A phenylalanine sits on the helical face of FliS, a flagellar secretion chaperone from Pseudomonadota, with leucines nearby and charged residues around the edges. The binder aimed at this face is a 124-residue nanobody.

Target sequence: MNSIARAAAYDDMATNSIVMGSSSHGLITLLFEELDNSLKAAEFFLDNQDLANTRKSVTKASRVLAGLQGSLDFDKGGELAVNLAELYRFCIKELIKVTSIADKEVVTGVRGLISPIHRAWNDMPETYKR

Starting nanobody: QVQLQESGGGLVQAGGSLRLSCATSTHLSDRYLMAWFRQAPGKEREFVAVLILGPGFTDYANSVKNRFTISRDNAKNTVYLQMNSLKPEDTAVYYCAAGRIGGGYYDPDKYDNWGQGTQVTVSS

Computed backbone of the complex, before any changes:
């Protein structure tokens, strides 16, 4: 746990659960877990040169990202929702490239972009969870 | 091999503004992020702001949120840090950094390339 270098997006995510609109905290947590699992699976299949299962895993990851994007509430989430939507769209675009070019660094890069957001969501104080 | 050059530092009174620039020696692809860190005397280098070039995603340290803005001019391979409402505690050497996406963007160890730094001094 690093309290010295906490970023504003982390704090905004943890205190403004309403940016995810009508979806419950638990449902969004499951989406983040599925995303992480799908990306880990994609890395595993890339390491084993299993292109068919790589494609399945990145396709699933892309669908989960679209779900996260679709759960954003732009009216209440404002600039944070826009910022997250653009991040999710970029991640989807990058993952699509993996279906053509087996590039593990793309998958690892997407995991690095998502991991802080997932952690901030999980670290949300109980008073904001619903 | 990417070289970074900061400019725009200086002395400014509290409440004032400065704009820092970070020029890169080459165009950076959508898979890069650019960040500003700062280091005050006797303290560790701390995260200030990040711009992820592909999505245009930005984030800021809580201490500078709503006062600082990171932005990019793609035509000039330059990233800016607009610093408004400056306080004496903002006094530091400001460093520009570049790294590939992956890992935590607030961690200085994740950045591959660093500028030399530019001094910002805010007098009361």
């Amino acid at each position: 746990m690093n309290s010295i270098a906490r970023a504003a997006a982390y704090d905004d995510m943890a205190t403004n659960s309403i940016v995810m609109g009508s979806s419950s905290h638990g449902l969004i947590t499951l989406l983040f877990e599925e995303l992480d699992n799908s990306l880990k699976a994609a890395e595993f299949f890339l390491d084993n040169q299993d292109l068919a299962n790589t494609r399945k895993s990145v396709t699933k990851a892309s669908r989960v990202l679209a779900g996260l994007q679709g759960s954003l509430d732009f009216d209440k989430g404002g600039e944070l929702a826009v910022n997250l939507a653009e991040l999710y769209r970029f991640c989807i675009k990058e993952l699509i490239k993996v279906t053509s070019i087996a590039d593990k660094e793309v998958v690892t890069g997407v995991r690095g972009l998502i991991s802080p957001i997932h952690r901030a969501w999980n670290d949300m104080p109980e008073t904001y969870k619903r | 091999q990417v070289q970074l050059q900061e400019s725009g530092g200086g002395l400014v009174q509290a409440g004032g503004s400065l704009r820092l620039s970070c020029a890169t020696s080459t165009h950076l692809s959508d898979r890069y992020l650019m960040a500003w860190f700062r280091q005050a005397p006797g303290k560790e280098r701390e995260f200030v702001a990040v711009l992820i070039l592909g999505p245009g995603f930005t984030d800021y340290a809580n201490s500078v949120k709503n006062r600082f803005t990171i932005s990019r001019d793609n035509a000039k391979n330059t990233v800016y840090l607009q610093m408004n409402s400056l306080k004496p505690e903002d006094t530091a050497v400001y460093y520009c950094a570049a790294g590939r996406i992956g890992g935590g963007y607030y961690d200085p160890d994740k950045y591959d390339n660093w500028g030399q730094g530019t001094q910002v001094t805010v007098s009361s």

Numbering runs sequentially along each chain, without an antibody scheme. Nothing here is measured: structures are predicted, and each effect is judged by how the modelled interface scores.

That phenylalanine is the target's F90. At the start, the binder's CDR2 lays P55 against it, F57 against target L87 and I52 against target L113. CDR3 sets I101 on F90 and L113, while R100 pairs with target E105. Each mutant is made from the parent, the best design so far, and compared with it.

G102->S, in CDR3, scores below the parent. The glycine grazes target T108, G109 and G112, and the serine grazes only G109. Two salt bridges also disappear, from binder R31 to target D103 and from binder R100 to target E105. In this pose the added side chain seems to disturb the fit without supplying anything new.

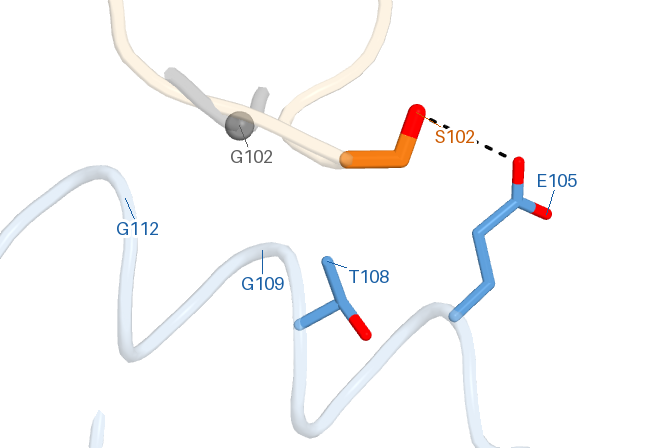
G102->S near target E105, T108, G109 and G112, with the old side chain gray, the new one orange and the target's residues blue. These views use one predicted model apiece and draw its polar contacts as dashes; the text goes by what most predictions agree on, which may be fewer bonds.

G104->D, further along CDR3, scores far below the parent. The glycine has no steady contact with the target, and with aspartate the complex cannot be modelled reliably. The contacts offer no explanation, though this version of the loop may need glycine's flexibility.

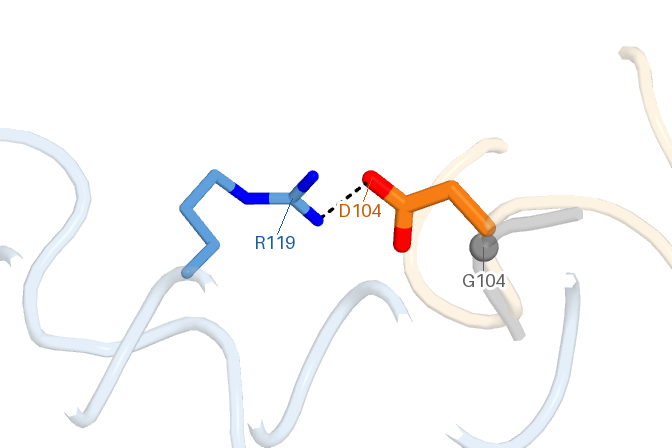
G104->D, shown with target R119.

The pair G102->A and G103->I underperforms badly in silico. Both glycines skim the target helix around G112, and the mutant has no dependable placement. A helix face with glycines lets a loop come very close, so added bulk may not fit, but neither edit can be blamed alone.

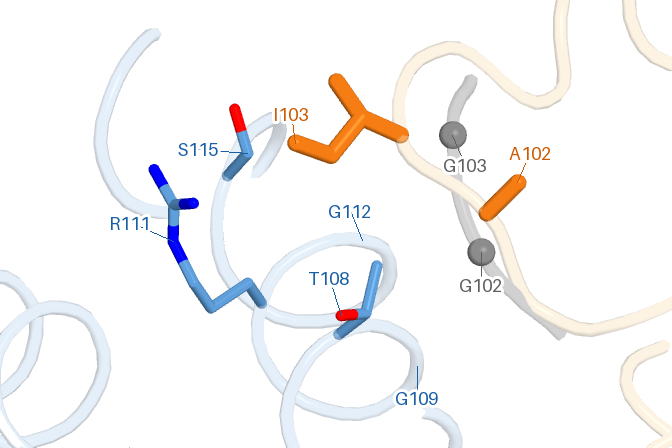
G102->A and G103->I alongside target T108, G109, R111, G112 and S115.

I52->V in CDR2, together with Y106->M in CDR3, scores far above the parent. Valine keeps the isoleucine's contact with target L113. Methionine gives up the tyrosine's contact with target Y10 and its hydrogen bond to R119, and finds no steady partner. Framework Y60 and CDR2 D59 lose their hydrogen bonds to target A8 and A9, while binder F57 reaches target I117 and binder Y105 reaches P116. Trading contacts near the target's N-terminus for nonpolar ones on the helix may be the benefit, though this mutant cannot divide the credit. Both edits carry forward.

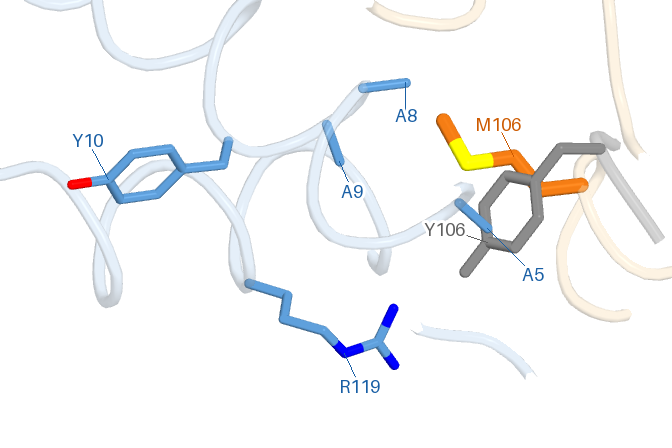
Y106->M with target A5, A8, A9, Y10 and R119.

G104->D, tried on this new parent, outperforms it in silico. Where glycine only brushes target G112, aspartate rests against P116 and forms a salt bridge with R119. Binder M106 now meets P116 too, although binder R31 loses nonpolar contact with target E94 and the R100 bridge to target E105 opens. The same edit fared very poorly before, so it depends on its background; perhaps replacing Y106 frees R119 for a new partner. D104 is kept.

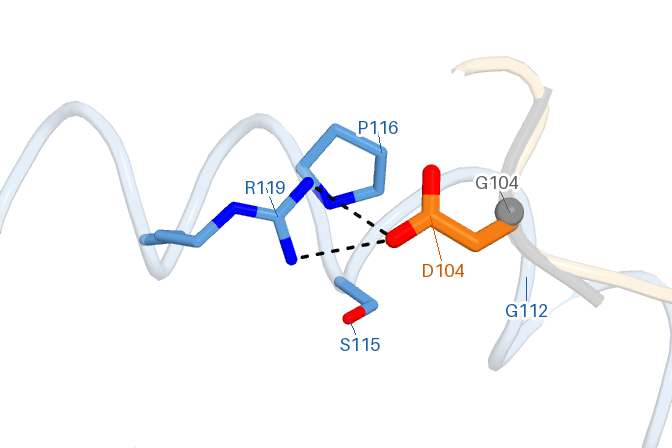
G104->D beside target G112, S115, P116 and R119.

With G54->I in CDR2, the mutant lands far below the parent. Isoleucine turns a glancing contact with target F90 into a full one, and the R100 bridge returns. However, binder P55 loses target E86 and L87, and binder F57 loses I117. The branched side chain probably props the loop away from the surface, costing more than it adds.

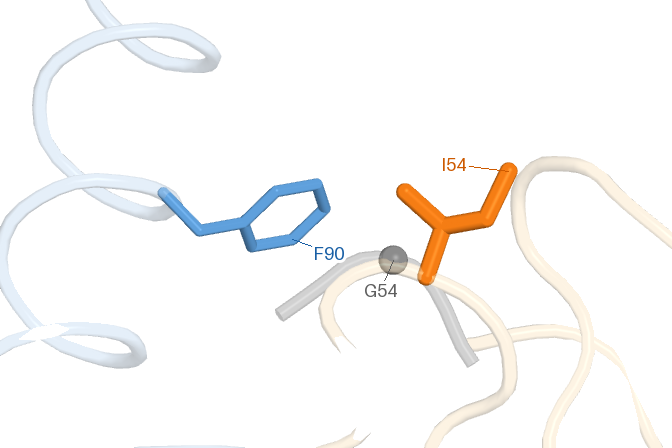
G54->I next to target F90.

Y105->E, in CDR3, underperforms by a wide margin. The tyrosine ring covers target L113 and P116, and with glutamate no reliable arrangement emerges. A carboxylate is likely a poor cover for this nonpolar patch, since it would shed water with no opposite charge to compensate.

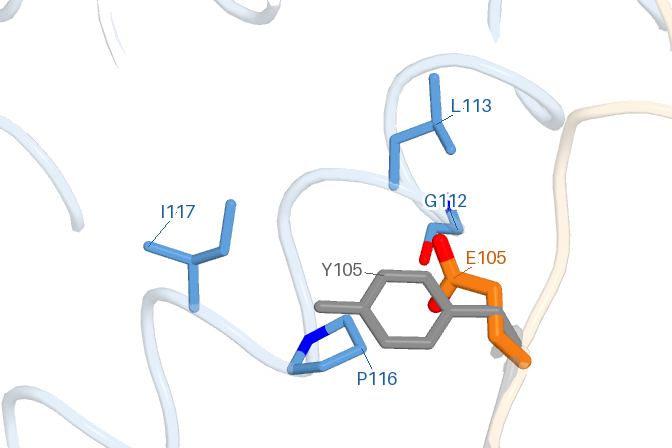
Y105->E laid onto the earlier design's pose, with target G112, L113, P116 and I117.

G102->S, now in the presence of V52, D104 and M106, scores above the parent. The glycine lightly touches target T108 and G109; serine adds a light touch on E105, and binder R100 regains its salt bridge to that glutamate. This is the bridge that the same edit removed in the starting design. Serine's effect thus seems indirect, depending on how the rest of the loop sits. S102 joins the parent.

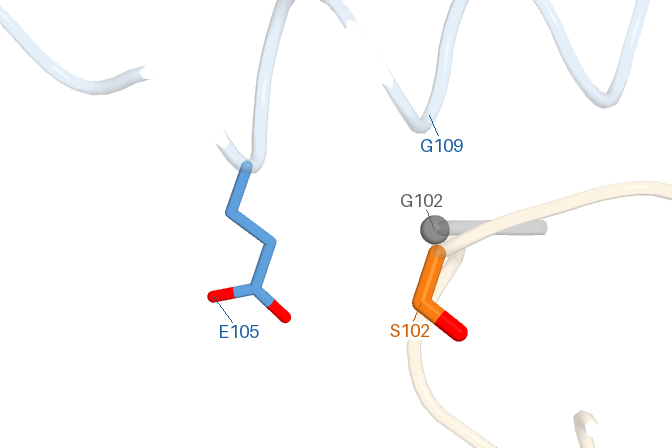
G102->S with target E105 and G109, the old binder laid onto the new pose.

I101->D, in CDR3, falls far below the parent. Isoleucine spans target F90, G109 and L113, at the middle of the nonpolar surface, and the aspartate mutant cannot be placed with confidence. Swapping a branched hydrocarbon for a short acid presumably both removes packing and buries a charge.

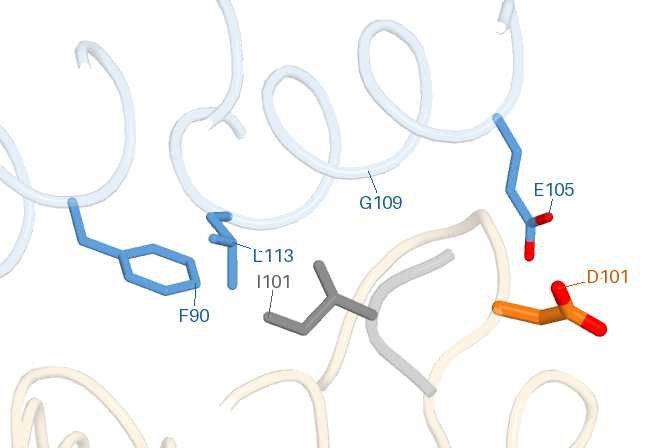
I101->D laid onto the earlier design's pose, among target F90, E105, G109 and L113.

Combining G103->R with D104->G gives a mutant that scores below the parent. Binder G103 skims target G109, G112 and L113, whereas arginine skims only G112. Glycine at 104 gives up both P116 and the R119 salt bridge, and binder M106 slips off P116. Those losses are a plausible cause, but the arginine's share is not separated here.

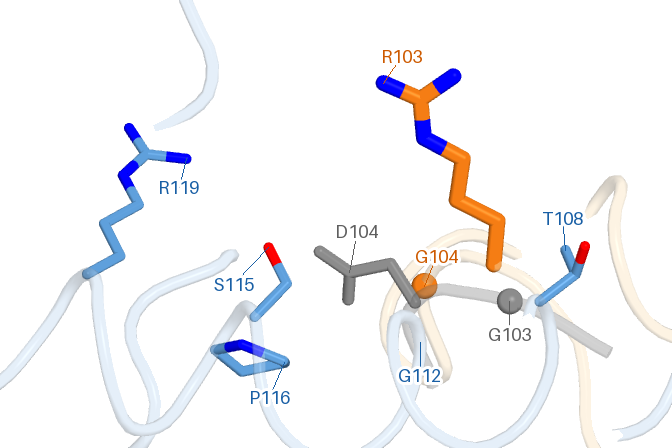
G103->R and D104->G with target T108, G112, S115, P116 and R119.

G54->Y underperforms heavily in silico. The glycine just reaches target F90, and with tyrosine the model settles on no trustworthy complex. An aromatic ring might look like a natural partner for F90, but isoleucine also fared poorly here, which suggests that this CDR2 turn lacks room or needs a backbone shape that glycine allows.

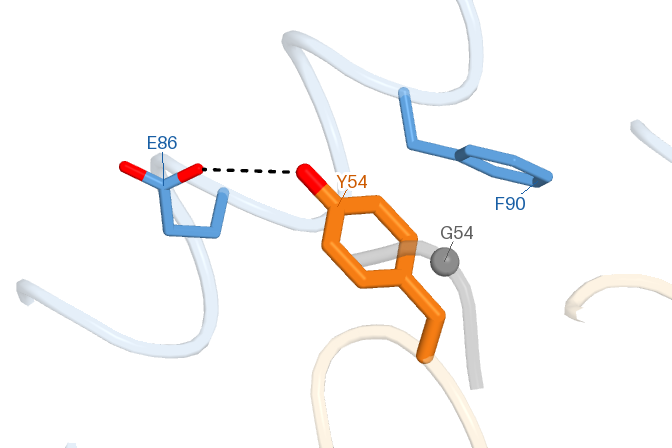
G54->Y close to target E86 and F90.

F57->I in CDR2, made with R100->K in CDR3, scores far below the parent. The phenylalanine lies across target N83, L87 and I117, and the arginine pairs with target E105; the mutant's placement is too uncertain to show what survives. Each edit preserves broad chemical character, yet isoleucine lacks the ring's reach and lysine lacks arginine's forked tip. Either or both could be responsible.

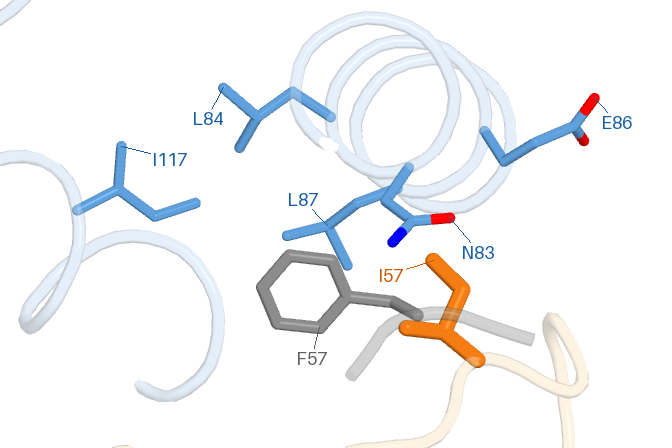
F57->I with target N83, L84, E86, L87 and I117.

P55->E, in CDR2, puts the mutant far below the parent. Proline nestles against target E86, L87 and F90, and glutamate leaves no convincing model of the complex. The new acid would face two nonpolar side chains and the like charge of E86, a likely source of the penalty.

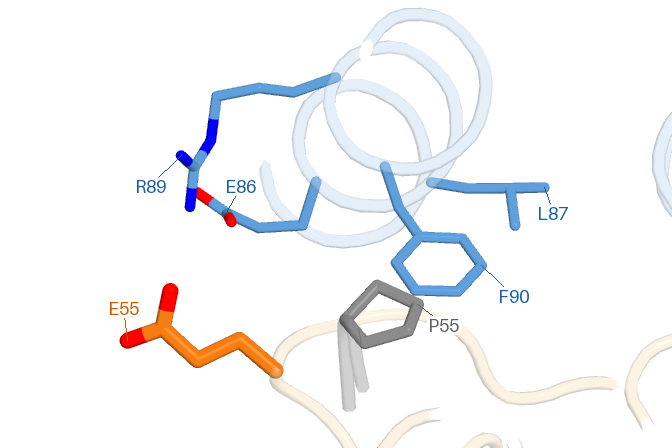
P55->E laid onto the earlier design's pose, near target E86, L87, R89 and F90.

Y105->R also scores far below the parent. Arginine keeps contact with target P116 and hydrogen-bonds to the backbone of L113 instead of covering its side chain, but the binder shifts. Binder I101 leaves target F90, binder D104 loses both P116 and R119, and binder R31 ends up near the like charge of target K97. New contacts, from binder D30 to F90 and binder S102 to T108, apparently do not make up for this.

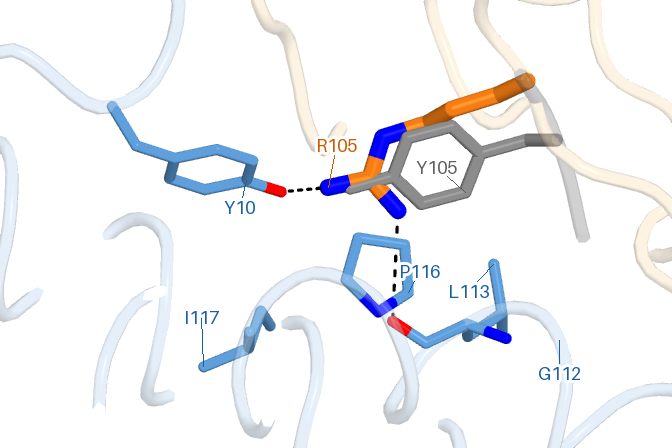
Y105->R with target Y10, G112, L113, P116 and I117.

The reversion M106->Y underperforms in silico. Both side chains lie against target P116, so the contacts do not explain the difference. Flexible methionine may simply fit the loop better. The result supports a role for M106 in the earlier paired gain, while leaving the contribution of V52 unknown.

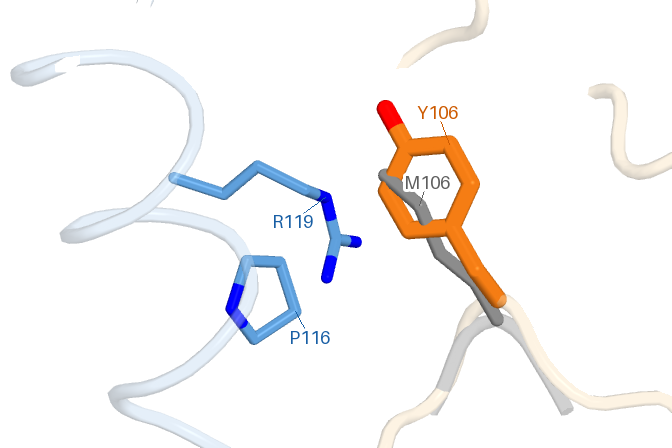
M106->Y beside target P116 and R119.

Y105->E, repeated with S102 in place, again scores far below the parent. The tyrosine's cover of target L113 and P116 is removed, and the complex cannot be modelled reliably. With either charge doing poorly, this position appears to need a broad, uncharged side chain.

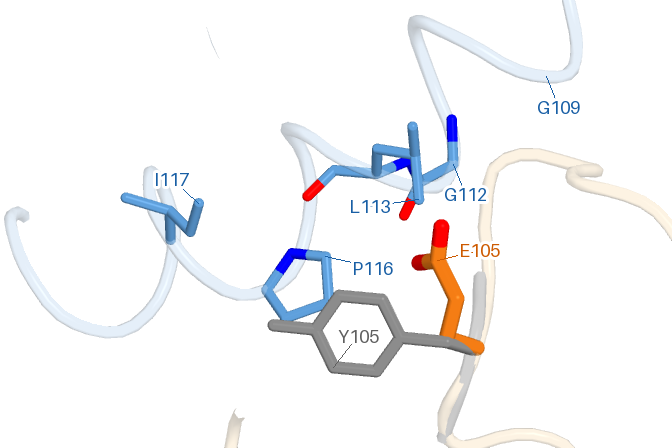
Y105->E laid onto the earlier design's pose, with target G109, G112, L113, P116 and I117.

P55->A scores about level with the parent. Alanine retains target F90 but lets go of E86 and L87, and binder V52 loses L113. The proline ring seems dispensable, so glutamate's trouble here more likely comes from its charge or size. The parent keeps P55.

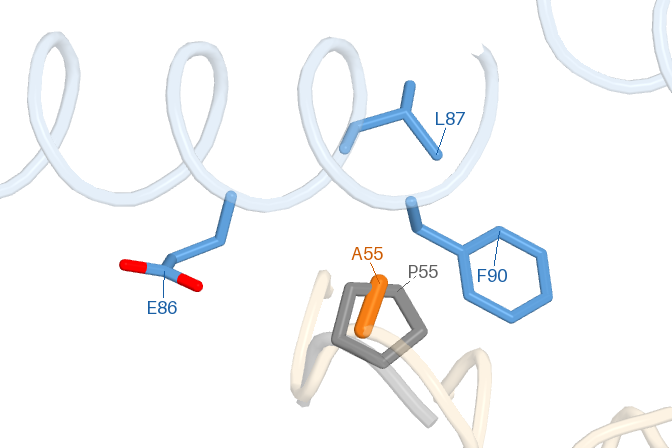
P55->A with target E86, L87 and F90.

D104->G on its own scores below the parent. Aspartate's contact with target P116 and its salt bridge to R119 give way to a faint touch on G112, and binder M106 again leaves P116. This reproduces the losses seen alongside G103->R, so removing the aspartate is enough to cause them.

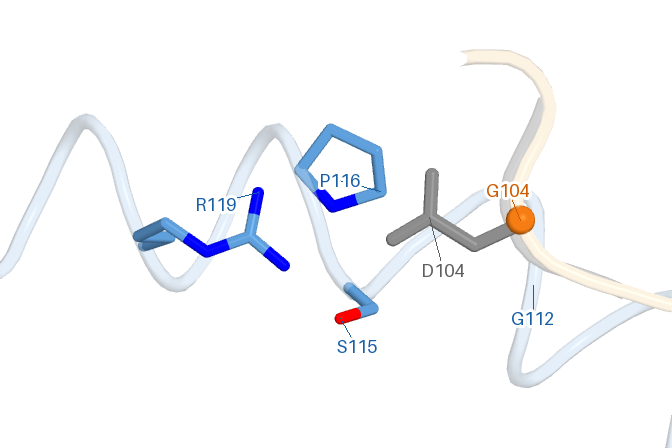
D104->G with target G112, S115, P116 and R119.

The best design overall carries I52->V, G102->S, G104->D and Y106->M. It scores far above the starting nanobody, and its interface is predicted with confidence.

Final sequence: QVQLQESGGGLVQAGGSLRLSCATSTHLSDRYLMAWFRQAPGKEREFVAVLVLGPGFTDYANSVKNRFTISRDNAKNTVYLQMNSLKPEDTAVYYCAAGRISGDYMDPDKYDNWGQGTQVTVSS

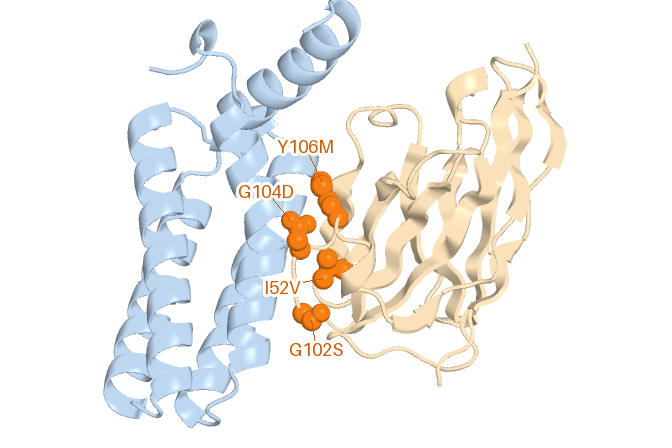
The whole final complex, with the target pale blue, the binder pale orange and the side chains that differ from the start as orange spheres.

The predictions favor a binder that covers the target's nonpolar stretch of L87, F90, L113, P116 and I117 with uncharged side chains. In CDR3, that means hydrophobic I101 on F90 and L113, aromatic Y105 across L113 and P116, and methionine rather than tyrosine at 106. In CDR2, V52 meets L113, position 55 takes a compact nonpolar residue such as proline or alanine, and F57 spans L87 and I117, although its role is never tested alone.

Charges are favored at the rim, where binder D104 pairs with target R119, binder R100 with E105 and framework K65 with D12. D104 and the small S102 help only once V52 and M106 are present, so an edit's value depends on the surrounding loop. The predictions argue against bulk at binder position 54, an acid at 55 or 101, either charge at 105, and enlarging 102 and 103 together where CDR3 runs close to the target's glycines.